Minibinder variants against phosphopantetheine adenylyltransferase

The target is phosphopantetheine adenylyltransferase from Actinomycetes.

Target sequence: MREQATLAVCAGSFDPVTPGHLDVIIRAAGLFDRVIALVAVNPAKEGRHPIPRRVAMLREELSHPRVTVDSWDGLLVDYCRKVGADVLVRGVRTHADVAQELSMAEMNLAVAGVRTVFLPTSPGLGHVSSTLVTELGDSDGGAAAPA

Starting binder sequence: SNEEDKAELRKFKKFAKGMSKKEQQRYYNVYMFWVEKIGNAIREKKARIKELEEAGDPALEEELERARADLKKKQHYHEMYKQKAKILKKLLNQ

Here is the predicted structure of the unmutated complex.
């Protein structure tokens, strides 16, 4: 990053937050000066927990000086422009996750110049996340991230 | 509220005018994708609400209330996204 503190956004439904989500957020805090853990709304899906509940759960689990928690109900790229974030950070578990996430990263770059950094999920955390997300439904749309 | 929605659309119009035609087209495509996806979700939710209303089961009253609230949220997102797409289409036709 050039002349200013770096700002990354870790977006997801966090419905509910999982150890895999927390791992990605904390590792992002090791790479960037500031991290926003962003509860993103998928307007086509019914959430399991109300947005304030999801935000509260994240704040309860995240006690890190570089991390703040926020929520957003619009396009993710618009949020990034609003807060001045150049980078999205995404956790990935499988090859299928990567392919799907690459398509979204290309669209976000083309639309708003937002770059995406992928972090592999730590061993032992990925299997829980993929099973729970599949059984609970993948509610993340084009602007929001899967777990 | 209606006034908050109007303010949001005014801000979006100013933002969209600053885009290139290429950017306007890409935003239009994204909003139209979501308009279709939310429209499908609205149709499904309305069908579920009708089922719950016809069942008349007091044990399902909480689910019915949640479904009605969710429908209202989806209708709001749908209308807002439709309006943003209309703004972009008008700019693209200029």
């Amino acid at each position: 990053m050039r002349e200013q503190a770096t700002l990354a956004v870790c977006a997801g439904s966090f419905d509910p937050v999982t150890p895999g989500h927390l791992d990605v957020i904390i590792r992002a805090a090791g790479l960037f000066d500031r991290v926003i853990a962003l509860v993103a709304v998928n307007p086509a899906k019914e959430g399991r927990h109300p947005i304030p509940r999801r935000v509260a759960m994240l704040r309860e689990e995240l006690s890190h000086p570089r991390v703040t928690v926020d929520s957003w109900d619009g396009l993710l790229v618009d949020y990034c422009r609003k807060v001045g974030a150049d980078v999205l950070v995404r956790g990935v578990r499988t090859h299928a996750d990567v392919a799907q996430e690459l398509s979204m990263a290309e669209m976000n770059l083309a639309v708003a110049g937002v770059r995406t950094v992928f972090l592999p999920t730590s061993p032992g955390l990925g299997h829980v996340s993929s099973t729970l997300v599949t059984e609970l439904g993948d509610s993340d749309g084009g602007a929001a991230a899967p777990a | 509220s209606n006034e908050e929605d109007k303010a949001e659309l005014r801000k979006f119009k100013k933002f969209a005018k600053g885009m290139s035609k290429k950017e306007q087209q890409r935003y239009y495509n994204v909003y139209m994708f979501w308009v279709e996806k939310i429209g499908n979700a609205i149709r499904e939710k309305k069908a579920r609400i009708k089922e719950l209303e016809e069942a008349g089961d007091p044990a399902l009253e909480e689910e019915l209330e949640r479904a009605r609230a969710d429908l209202k949220k989806k209708q709001h997102y749908h209308e807002m996204y439709k309006q943003k797409a209309k703004i972009l289409k008008k700019l693209l036709n200029q």

All structures here are computed, so every effect on binding is a prediction rather than a measurement.

Asparagine in place of Tyr81, in the binder's third helix, gives a far poorer predicted binder than the starting design. The tyrosine only grazes target Pro43, Asp73, Gly74 and Leu75, yet the variant has no reliable placement on the target. The ring may fill space or support the binder's fold in a way a short amide cannot. The starting design remains the template, the best design so far and the basis for each new edit.

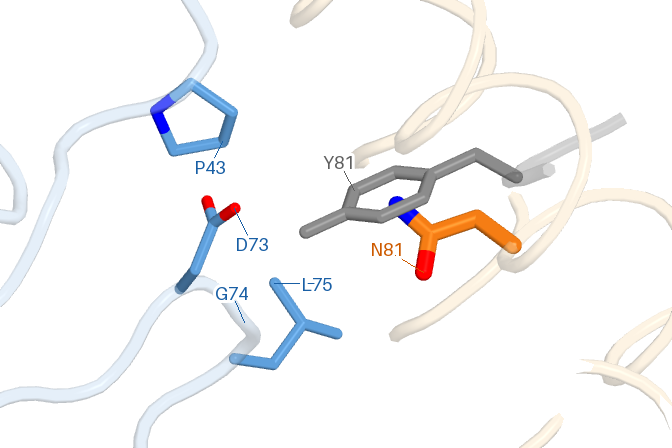
Asparagine (orange) in place of binder Tyr81 (gray), with target Pro43, Asp73, Gly74 and Leu75 in blue. These views use one predicted model apiece and draw its polar contacts as dashes; the text goes by what most predictions agree on, which may be fewer bonds.

With arginine in place of Glu23, in the second helix, the variant is a much poorer predicted binder. The glutamate forms a salt bridge with target Arg81, and after the edit the docking is uncertain. Reversing the charge probably turns that attraction into repulsion.

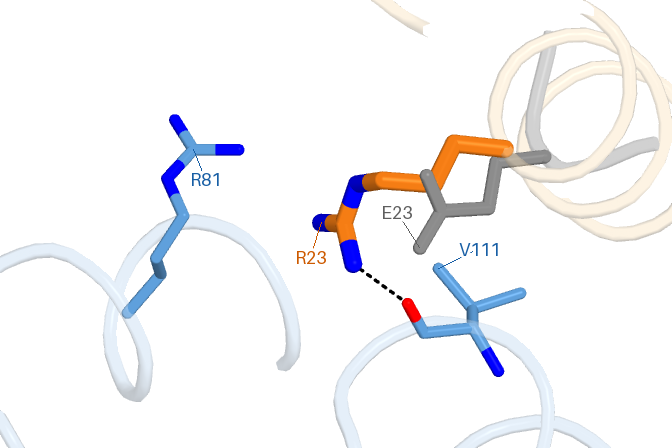
Arginine in place of binder Glu23, with target Arg81 and Val111.

Threonine in place of Tyr31, also in the second helix, makes a poorer predicted binder. The tyrosine rests against target Leu75, while the variant settles into no clear position. Threonine is likely too short to cover this hydrophobic side chain.

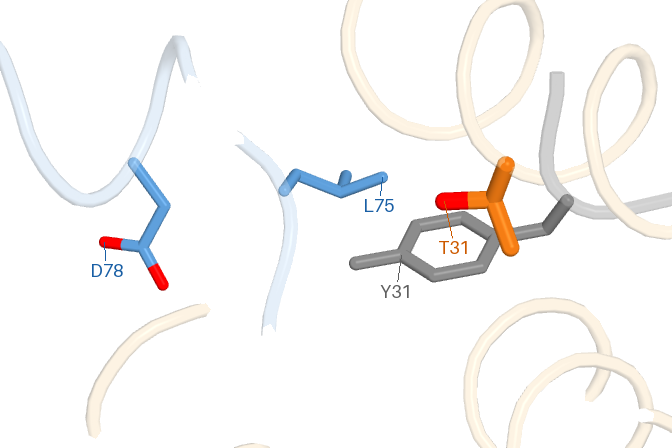
Threonine in place of binder Tyr31, with target Leu75 and Asp78.

Leucine in place of Lys74, in the third helix, yields a far poorer predicted binder. The lysine lies against target Ala44, and the edited complex is too uncertain to read. Leucine keeps hydrocarbon bulk, so the loss suggests that lysine's reach, flexibility or charged tip matters beside this target loop.

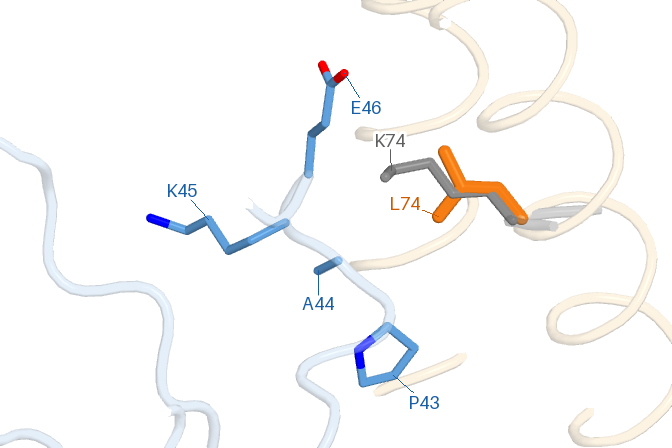
Leucine in place of binder Lys74, laid onto the template's pose beside target Pro43, Ala44, Lys45 and Glu46.

The variant with methionine in place of Tyr81 is a far poorer predicted binder. The ring's light contacts around target Gly74 give way to an unresolved interface. Since neither polar asparagine nor hydrophobic methionine substitutes, something particular to tyrosine, perhaps its rigid shape, seems to count. Its faint target contacts alone do not explain so large a loss.

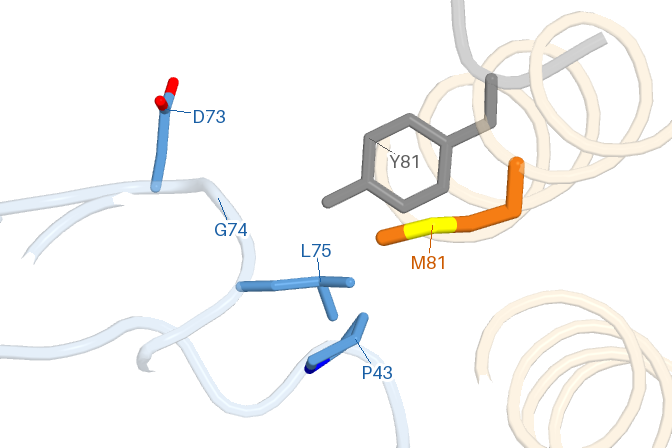
Methionine in place of binder Tyr81, with target Pro43, Asp73, Gly74 and Leu75.

Tryptophan in place of Tyr27, in the second helix, produces a poorer predicted binder. The tyrosine nestles against target Leu75 and Val111 and hydrogen-bonds to target Asp78. The variant cannot be placed with confidence, but the larger indole presumably struggles to match that combination of fit and polar contact.

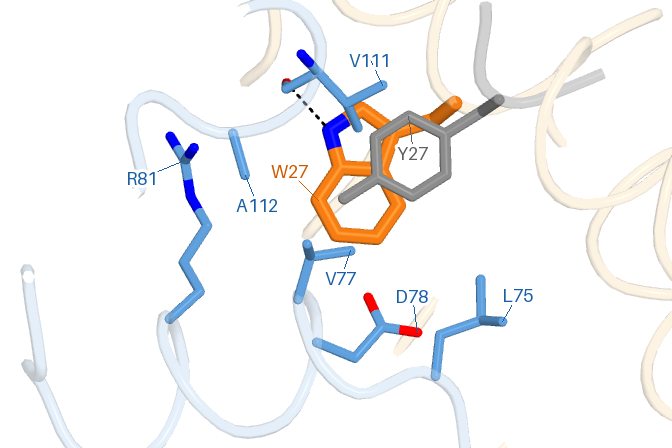
Tryptophan in place of binder Tyr27, with target Leu75, Val77, Asp78, Arg81 and Val111.

With phenylalanine in place of Tyr27, the design is a far poorer predicted binder. The edit removes only the hydroxyl, yet no dependable binding mode remains, which points to the hydrogen bond with target Asp78. Tryptophan's milder loss could reflect the hydrogen-bond donor in its ring, though no modelled contact confirms this.

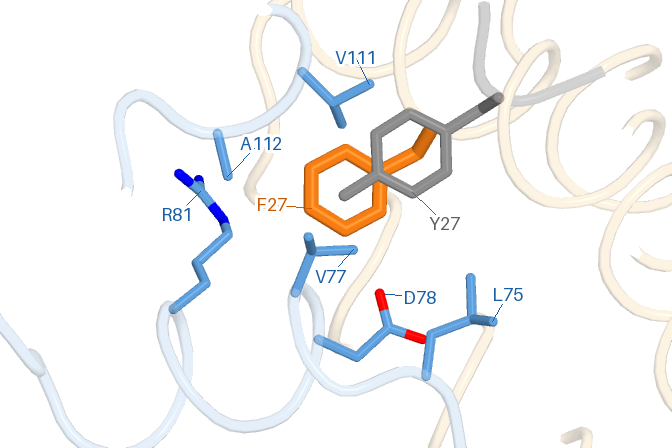
Phenylalanine in place of binder Tyr27, with target Leu75, Val77, Asp78, Arg81 and Val111.

Valine in place of Ala41, in the binder's second helix, gives a poorer predicted binder. The alanine's methyl group sits against target Ala44, and with valine the docking becomes doubtful. A branched side chain may crowd this close approach, and it also suits a helix less well.

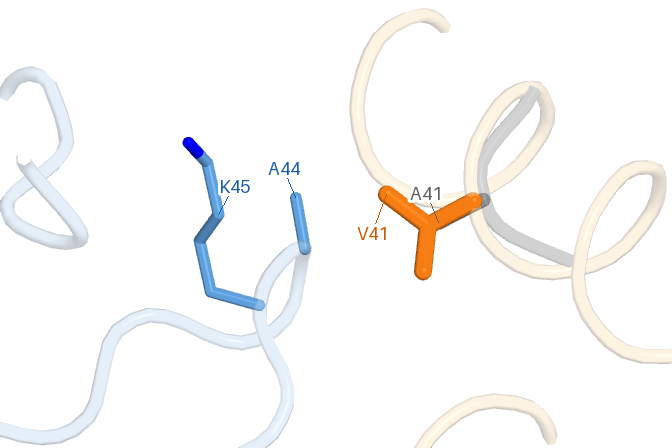
Valine in place of binder Ala41, laid onto the template's pose beside target Ala44 and Lys45.

Isoleucine in place of Ala41 makes a much poorer predicted binder. No trustworthy arrangement replaces the alanine's contact with target Ala44. Isoleucine is one carbon larger than valine and costs more, consistent with a shortage of room.

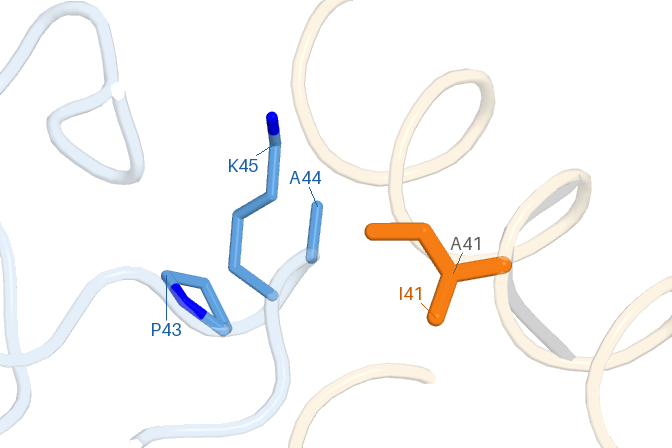
Isoleucine in place of binder Ala41, laid onto the template's pose beside target Pro43, Ala44 and Lys45.

Glutamate in place of Lys72, in the third helix, leaves a comparable predicted binder. Neither side chain keeps a contact with the target, which probably explains why this charge reversal is tolerated. Elsewhere, binder Phe33 comes to rest on target Met104 and Met107, without an evident overall gain. The edit is not kept.

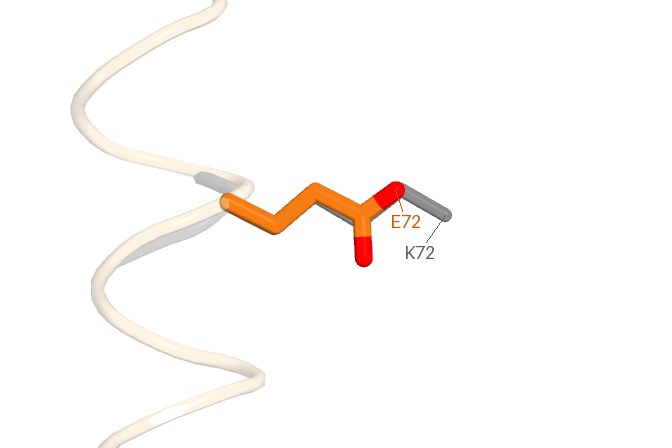
Glutamate in place of binder Lys72, with the template laid onto the variant's pose and no target residue near enough to draw.

Phenylalanine in place of Ala41 results in a far poorer predicted binder. Where alanine meets target Ala44, the aromatic variant finds no convincing fit. All three larger side chains lose ground, including this one without a branch at its first carbon, so bulk is the likeliest common cause. The template is still the starting design.

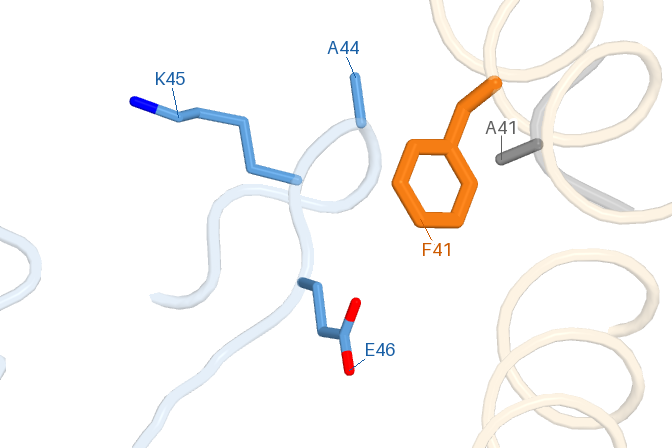
Phenylalanine in place of binder Ala41, with target Ala44, Lys45 and Glu46.

With isoleucine in place of Val30, in the second helix, the variant is a better predicted binder. Valine touches target Leu75 and Met107, whereas isoleucine touches target Leu75 and Val111. Binder Tyr77 also gains a hydrogen bond to target Asp73. The extra carbon may fill this hydrophobic patch more fully and adjust how the binder sits. This variant becomes the template.

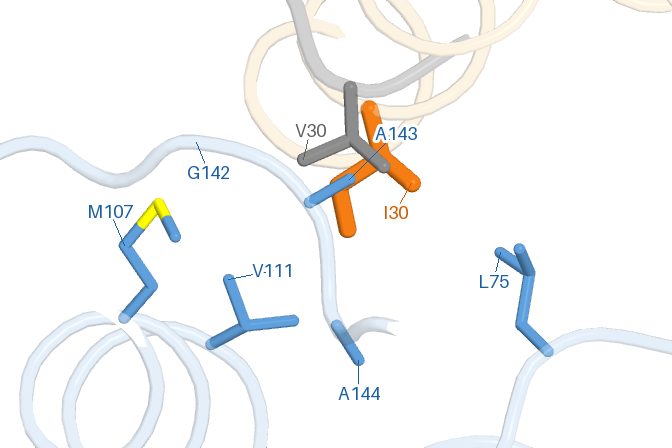
Isoleucine in place of binder Val30, with target Leu75, Met107 and Val111.

Glycine in place of Arg26, one helical turn earlier, gives a far better predicted binder. In the template, the arginine hydrogen-bonds to the backbone of target Ala110. Glycine gives up that bond and merely brushes target Val111, but neighboring binder Tyr27 gains contact with target Val77. Removing the long side chain plausibly lets the helix seat more snugly, outweighing the lost bond. The template now carries Gly26 and Ile30.

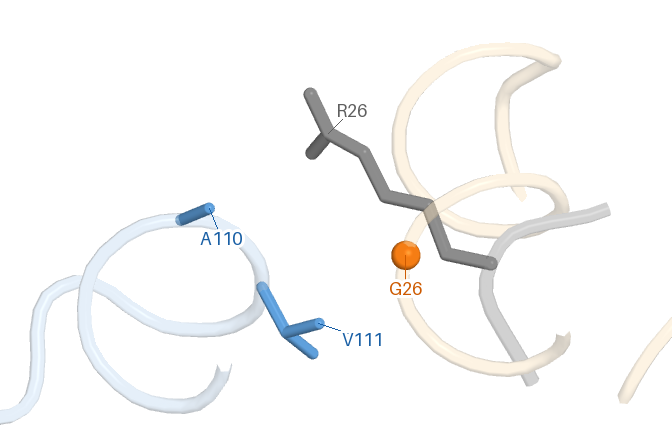
Glycine in place of binder Arg26, with target Ala110 and Val111.

Alanine in place of Lys22, in the second helix, makes neither a better nor a poorer predicted binder. The lysine only skims target Ala110, and alanine has no lasting target contact, so that touch appears to contribute little. The template keeps Lys22.

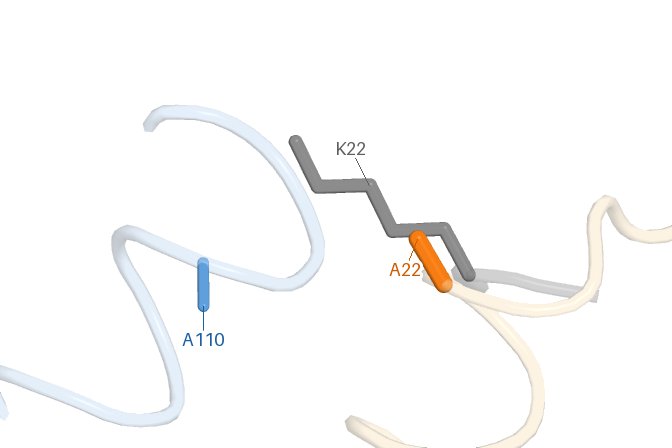
Alanine in place of binder Lys22, with target Ala110.

The variant with arginine in place of Phe15, in the first helix, is a better predicted binder. Phenylalanine makes only glancing contact with target Asp78, while arginine forms a salt bridge with it. A positive partner likely suits this carboxylate better than a nonpolar ring does. Arg15 joins Gly26 and Ile30 in the template.

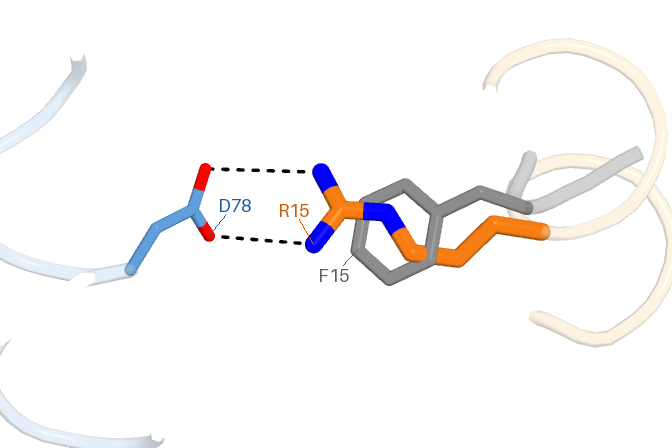
Arginine in place of binder Phe15, with target Asp78.

Leucine in place of Lys22 yields a predicted binder about equal to the template. The lysine's marginal contact with target Ala110 disappears, and leucine establishes no steady one of its own. As with alanine, this suggests a position at the fringe of the interface. The edit is not carried forward.

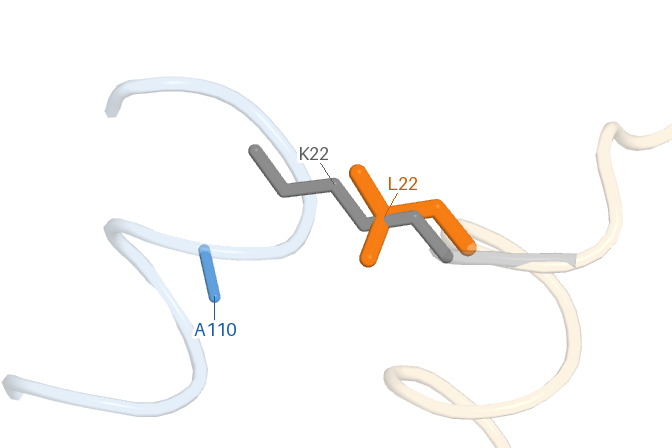
Leucine in place of binder Lys22, with target Ala110.

The best design overall has arginine in place of Phe15, glycine in place of Arg26 and isoleucine in place of Val30. It is a far better predicted binder than the start, and its interface is modelled with confidence.

Final binder sequence: SNEEDKAELRKFKKRAKGMSKKEQQGYYNIYMFWVEKIGNAIREKKARIKELEEAGDPALEEELERARADLKKKQHYHEMYKQKAKILKKLLNQ

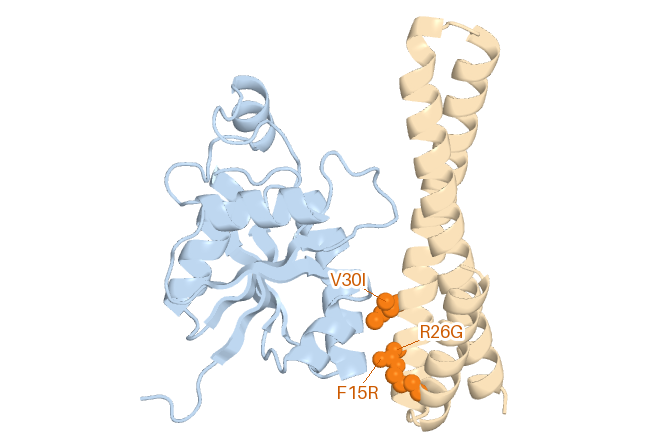
The final complex, with the target in pale blue, the binder in pale orange and the side chains that differ from the start as orange spheres.

Against this target, the predictions favor hydrophobic cover for the surface formed by target Leu75, Val77, Met104, Met107 and Val111. Binder Tyr27, Ile30, Tyr31, Phe33 and Trp34 supply it, although no variant tests the last two. Isoleucine is preferred to valine at binder position 30, and glycine to arginine at position 26. Beside this surface, the favored design matches the target's charges: binder Arg15 pairs with target Asp78, binder Glu23 pairs with target Arg81, and binder Tyr27 hydrogen-bonds to both target residues.

Along the target loop from Asn42 to Glu46, the predictions favor a small alanine at binder position 41 and lysine at position 74, which in the final model hydrogen-bonds to the backbone of target Lys45. Binder Trp34, Lys37, Ile38 and Tyr77 also lie against this loop, and binder Lys45 forms a salt bridge with target Glu46. Binder positions 22 and 72 tolerate the edits tried. The predictions disfavor added bulk at binder position 41, a positive charge at 23, leucine at 74 and the replacements tried for the tyrosines at 27, 31 and 81, even though Tyr81 makes only light contact with the target.